Q: The target is methylmalonyl-CoA epimerase from Chloroflexota.

Target sequence: MSADPQASPCKARHINHVCIAVKDIEETLAFYRNVFGTGEAEVEDIEDQAVRAALVRVGGSQLEFIEPTDPEGGVARFIERRGEGVHHICFEVENLQERLDALADSGVQLIDAAPREGLSGMIGFIHPRATRGVLIELVDADTARR

Starting binder sequence: ESLQELLARYLKLVESGDFVYAFLDFEEEIENNPDLTEEEKEEMMEEFIEKRREILRRRRRRRR

Here is the predicted structure of the unmutated complex.
Amino acid sequence: MSADPQASPCKARHINHVCIAVKDIEETLAFYRNVFGTGEAEVEDIEDQAVRAALVRVGGSQLEFIEPTDPEGGVARFIERRGEGVHHICFEVENLQERLDALADSGVQLIDAAPREGLSGMIGFIHPRATRGVLIELVDADTARR
Amino acid sequence: ESLQELLARYLKLVESGDFVYAFLDFEEEIENNPDLTEEEKEEMMEEFIEKRREILRRRRRRRR
Repeated sequence: MSADPQASPCKARHINHVCIAVKDIEETLAFYRNVFGTGEAEVEDIEDQAVRAALVRVGGSQLEFIEPTDPEGGVARFIERRGEGVHHICFEVENLQERLDALADSGVQLIDAAPREGLSGMIGFIHPRATRGVLIELVDADTARR
Repeated sequence: ESLQELLARYLKLVESGDFVYAFLDFEEEIENNPDLTEEEKEEMMEEFIEKRREILRRRRRRRR
């Protein structure tokens, strides 16, 4: 597969989640539950990233809501500069390091060359210039949080 | 705001857990700065990237 010049350098198996930054996670969860029939979700406090987060399953995928807990932190700044809304989309991929190497070799701009630990598992990011402005997270399928 | 102050501000965001949008926003500010030459933009990006990597490595050791 990697030797085929027309093969995709980073086949996406599944959309792991769509991450949405919001000002009030409880109000947002209630809206989605009432309007779209989403199930209950636990809100988790992620102190080292200064967010509260919840995963909500929708069919075979999920929404990840994040609310800033530090008004000087990154998610608060994201909302200030960009408003509430989609923060990133995450694809599940197999063999993440190999996929990052293949993406770089094909000329796709990455943010980091190596995976790191994130909320969804071992992750990497494609620079949004390569994807028409969408921040794409890649999570290694073997470590993916569901 | 000086370049050093700008750099420090975005690195503080990385320190606080903003690993990606701090990068993207810093990059946008450098690229759109009319007072920088292309060489100065490259130098600022290289410094930010190097210091960001150090922060990320330090955080991984602490989380372990």

A: All structures and outcomes discussed here are model predictions, not experimental findings.

Q: What does the binder edit E27R do? E27, on helix 2, packs against and hydrogen-bonds to target H127, and forms a salt bridge with target R129.

A: It ranks far worse, so the starting design remains the reference, the running best on which each trial builds. No reliable pose emerges. Arginine probably turns the attraction to target R129 into repulsion.

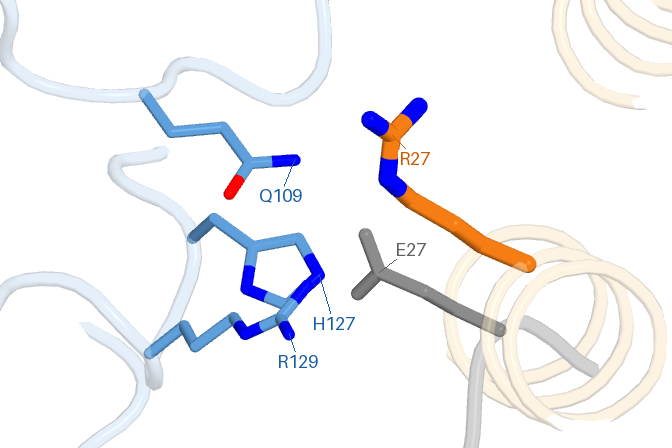
E27R is shown with the old side chain in gray, the new one in orange, and target Q109, H127 and R129 in blue. Each close-up shows one of several predicted models, with close polar atoms joined by dashes; some don't hold up in repeat predictions, and the text doesn't count them.

Q: What about L13F/E27K? L13, on helix 1, rests against target G73, while E27 pairs with target H127 and R129.

A: The pair is expected to hurt badly, and the binder cannot be placed with confidence. Another positive charge facing target R129 is the likely problem, though L13F may contribute.

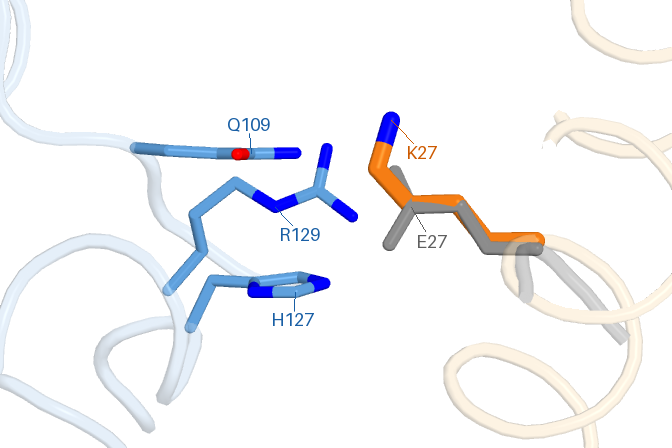
E27K is shown beside target Q109, H127 and R129.

Q: R60A shortens a helix 3 residue that has no consistent contact with the target. Does it matter?

A: The ranking hardly moves, and the reference stays. Alanine makes no lasting contact either, so there seems to be little at stake in this design.

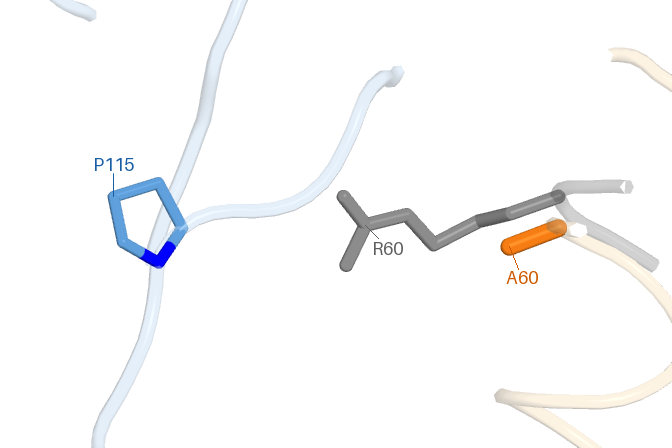
R60A is shown with target P115.

Q: V20, on helix 2, packs against target F125 and L135. How does V20T fare?

A: It ranks better and becomes the reference. T20 keeps both contacts and adds target I111. Threonine has nearly the same branched shape as valine, so it probably preserves the fit while placing a hydroxyl where polar groups are nearby.

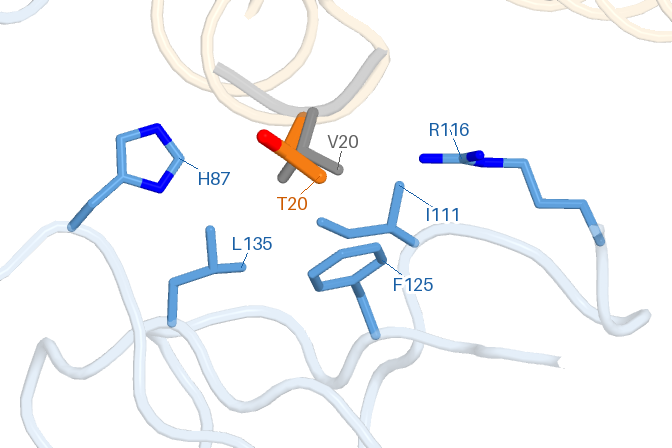
V20T is shown among target H87, I111, R116, F125 and L135.

Q: And L13Y/L24F? L13 touches target G73, and L24, on helix 2, sits against target I111, H127 and P128.

A: This is expected to hurt, so both leucines stay. Y13 lies against target R77, while F24 keeps the leucine's partners and adds target L135. Binder D18 also gains a salt bridge to target R77. These contacts do not explain the decline, although the larger rings may fit awkwardly.

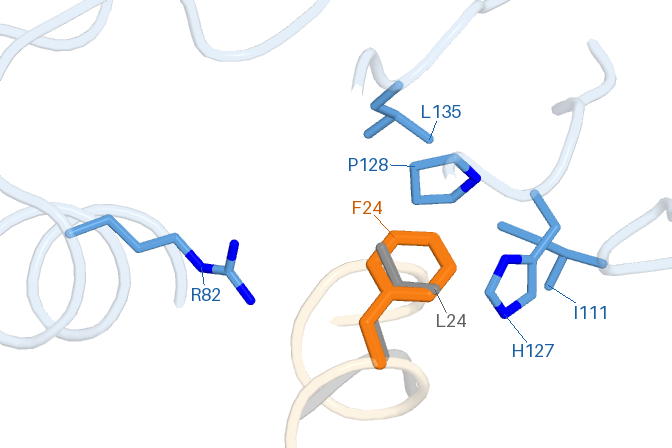
L24F is shown with target I111, H127, P128 and L135.

Q: What happens with S16L/Y21H? S16, on helix 1, grazes target D48, Q49, G73 and G74. Y21, on helix 2, packs against target F78, R82, H87 and L135, and hydrogen-bonds to the H87 backbone.

A: It ranks about level with the reference and is not kept. L16 only brushes target D48. H21 contacts target G74, V75 and H87, with a hydrogen bond to H87. New polar contacts, including binder T20 to target R116, may offset the packing lost with the tyrosine.

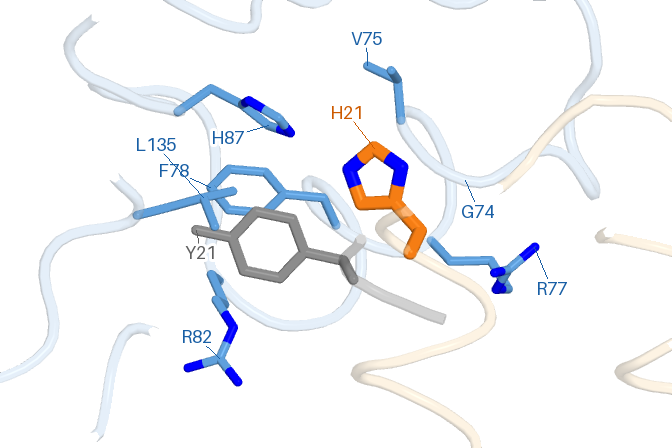
Y21H is shown among target G74, V75, F78, R82, H87 and L135.

Q: E27D/R52V shortens the acid facing target H127 and R129, and replaces a helix 3 arginine that forms a salt bridge with target D112. What follows?

A: The design ranks far worse and is set aside. It has no dependable pose to inspect. Losing the charge pair with target D112 could matter, as could the shorter acid, but this trial cannot separate them.

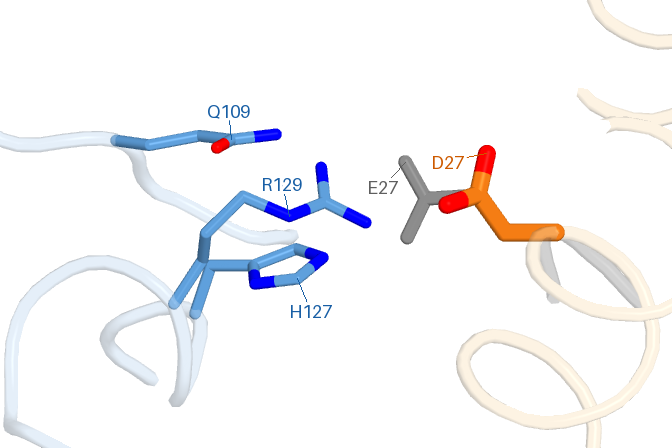
E27D, overlaid on the earlier design's pose, is shown with target Q109, H127 and R129.

Q: How about E29L/L56F? E29, on helix 2, has a salt bridge to target R81, and L56, on helix 3, just reaches target R116.

A: Together they are expected to hurt a great deal, and neither is kept. L29 has no stable partner, F56 lies against target R116, and binder L13 leaves target G73. The lost salt bridge is a plausible cause, but so is the bulky ring.

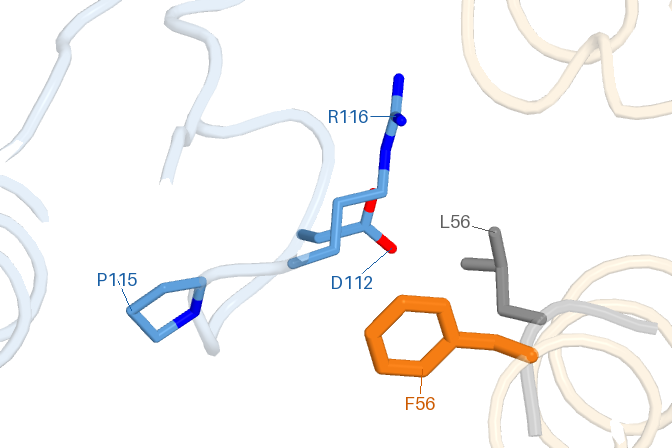
L56F is shown near target D112, P115 and R116.

Q: What does E27D do alone, given the glutamate's packing and hydrogen bond with target H127 and its salt bridge to target R129?

A: It ranks worse, so the reference keeps E27. Aspartate retains both polar links but loses the packing against target H127, perhaps because it is one carbon shorter. The drop is smaller than with E27D/R52V, suggesting that removing binder R52 does harm of its own.

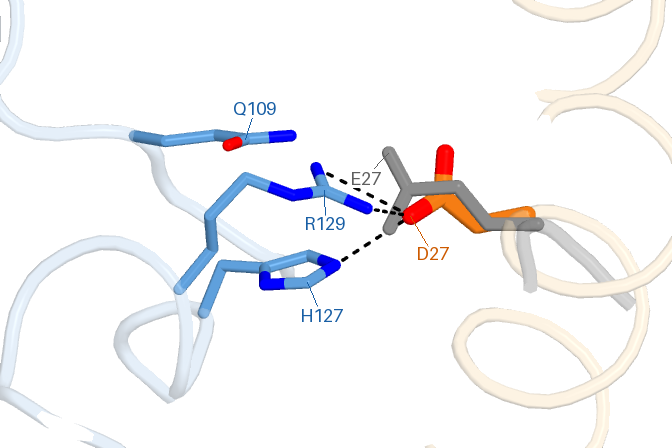
E27D is shown facing target Q109, H127 and R129.

Q: Y10, on helix 1, hydrogen-bonds to target R77. What is predicted for Y10Q?

A: The edit is expected to hurt, and tyrosine stays. Q10 makes only glancing contact with target R77. Glutamine can form hydrogen bonds, but it probably lacks the reach and rigidity to hold this one.

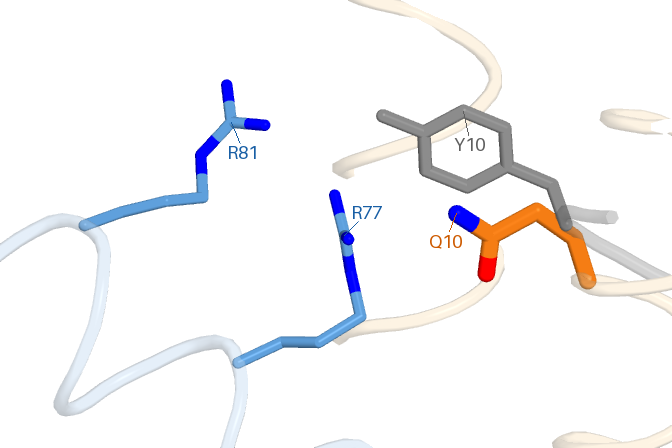
Y10Q is shown with target R77 and R81.

Q: L13N/L56K makes two leucines polar, the first touching target G73 and the second skimming target R116. Where does it rank?

A: Worse than the reference, which stands. N13 contacts target R77, while K56 packs against target R116 and forms a salt bridge with target D112. The added contacts do not account for the result. Asparagine's poor fit to helices is one possible cost.

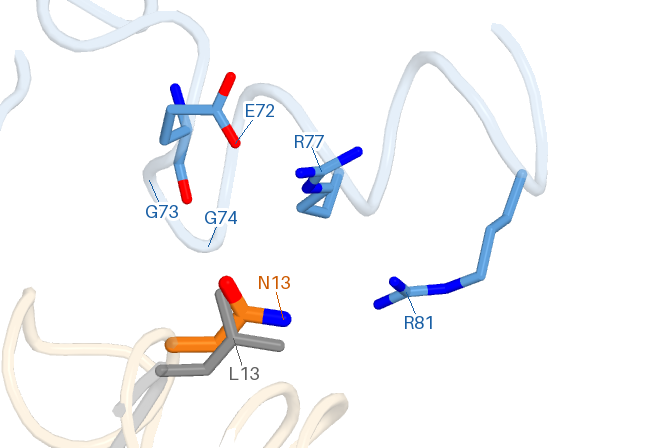
L13N is shown near target E72, G73, G74, R77 and R81.

Q: What of Y21Q/E28Y? Y21 contacts target F78, R82, H87 and L135, and E28, also on helix 2, forms a salt bridge with target R81.

A: The ranking is essentially unchanged, as is the reference. Q21 settles against target G74 and F78, and Y28 scarcely meets target R81. New links from binder D18 to target R77 and binder T20 to target R116 may compensate for the lost bridge. Binder position 21 apparently does not require a ring.

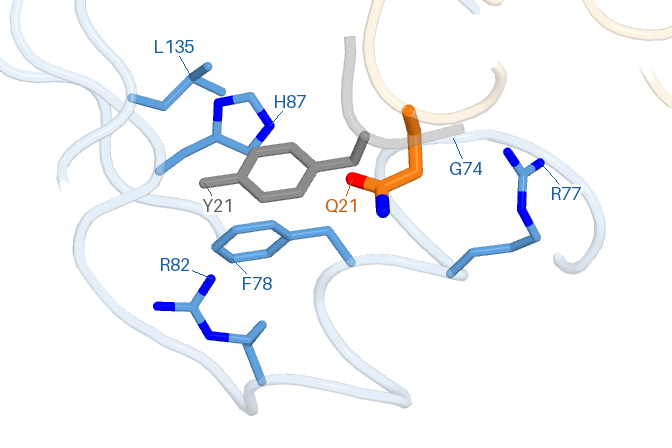
Y21Q is shown among target G74, F78, R82, H87 and L135.

Q: Y21M/L56I changes that same tyrosine, along with the leucine that lightly touches target R116. How does it compare?

A: This pair is expected to help, and both edits join V20T in the reference. M21 packs against target G74 and F78, and I56 against target R116. Binder D18 gains a hydrogen bond to the target G74 backbone and a salt bridge to target R77, while binder T20 hydrogen-bonds to target R116.

Those polar links also appear with E27D alone, which ranks worse, so they cannot be the whole explanation. Flexible, nonpolar methionine may suit target F78, or isoleucine may sit better against target R116, but neither edit is isolated.

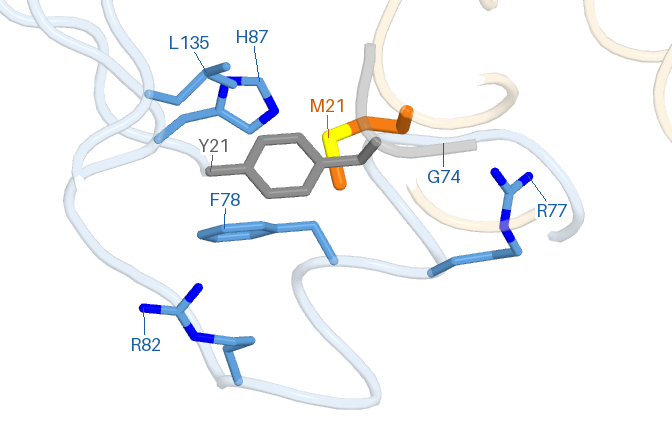
Y21M is shown with target G74, R77, F78 and H87.

Q: What about G17I/F19V? G17, in the loop before helix 2, brushes target D48 and Q49, and F19, on that helix, rests on target R116.

A: It ranks far worse, and both edits are dropped. I17 reaches target A50 and D70, and V19 still touches target R116, so the contacts offer no clear cause. The loop may need glycine's flexibility, or valine may be a poor substitute for an aromatic ring against arginine.

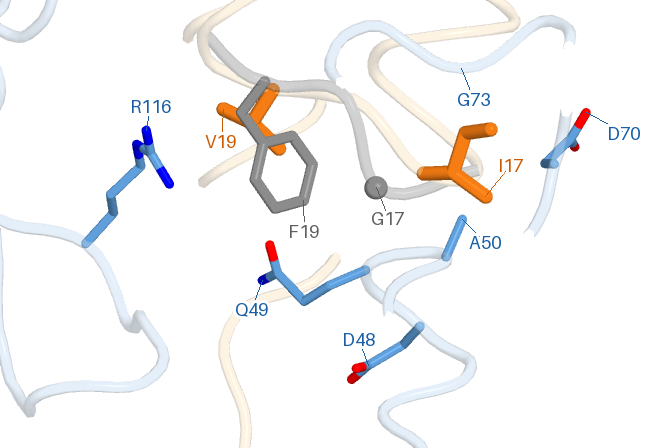
G17I/F19V is shown with target D48, Q49, A50, D70, G73 and R116.

Q: And E27D/R62E? E27 engages target H127 and R129, while R62, on helix 3, has no regular target partner.

A: The combination ranks better and is carried forward as the reference. D27 keeps the hydrogen bond and salt bridge, and E62 has no steady partner. Binder F23 gains packing against target H127, and binder L24 against target L135. Since E27D alone ranks worse on the earlier reference, the gain may come from the charge reversal at binder position 62, or from aspartate fitting differently once M21 and I56 are present.

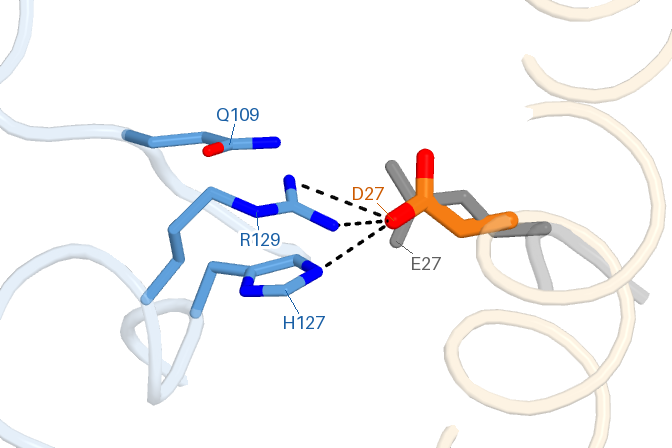
E27D is shown next to target Q109, H127 and R129.

Q: What does A22V/R52V do? A22, on helix 2, grazes target R77. R52 forms a salt bridge with target D112 but lies near the like charge of target R116.

A: It is expected to hurt severely, leaving the reference in place. No trustworthy pose results, as in the other trial containing R52V. That points to the bridge with target D112, though a branched valine at binder position 22 could also disturb the helix.

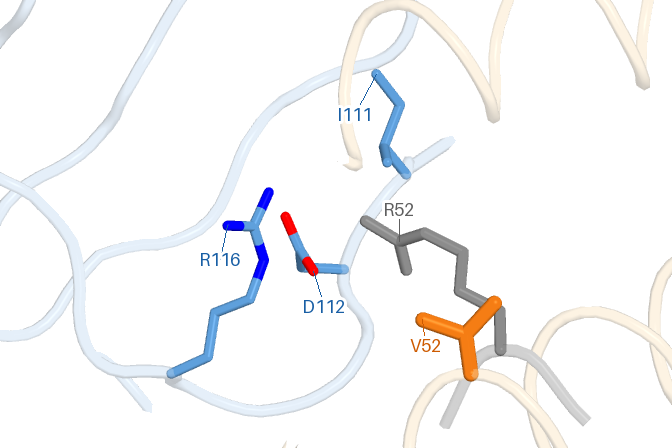
R52V is shown near target I111, D112 and R116.

Q: Which design is best overall?

A: The one carrying V20T/Y21M/E27D/L56I/R62E. It ranks far better than the start, and its interface is predicted with confidence.

Its sequence is: ESLQELLARYLKLVESGDFTMAFLDFDEEIENNPDLTEEEKEEMMEEFIEKRREIIRRRRRERR

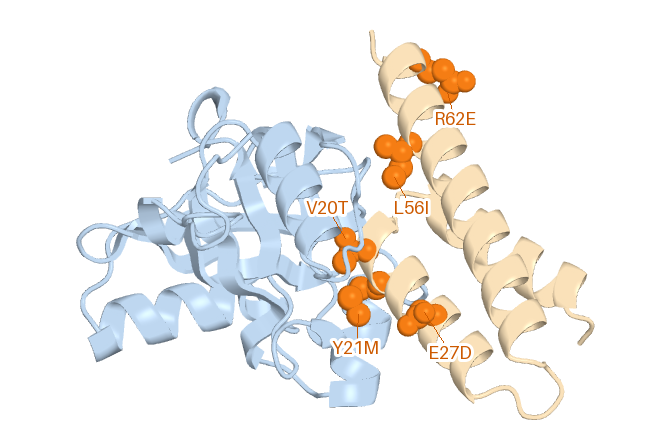
The whole final complex is shown with the target in pale blue, the binder in pale orange, and side chains that differ from the start as orange spheres.

Q: What does this target want from a binder?

A: The predictions favor a largely nonpolar face on binder helix 2, with T20, F23 and L24 covering the patch formed by target I111, F125, H127, P128 and L135. Threonine is preferred to valine at binder position 20. Position 21 tolerates several side chains, with methionine against target G74 and F78 in the best design. Binder F19 and I56 rest against target R116.

Around that face, they favor complementary charges. Binder acids D18, D25 and E28 meet target R77 and R81, and an acid at binder position 27 meets target H127 and R129, its best length perhaps depending on the other edits. On helix 3, binder R52 pairs with target D112, while binder R59, R60 and R63 reach the acidic target residues D48 and E117.

The predictions argue against a positive charge at binder position 27, valine in place of R52, and glutamine in place of Y10. With less certainty, because the edits come in pairs, they also favor leaving binder L13, G17, F19, A22, L24 and E29 unchanged.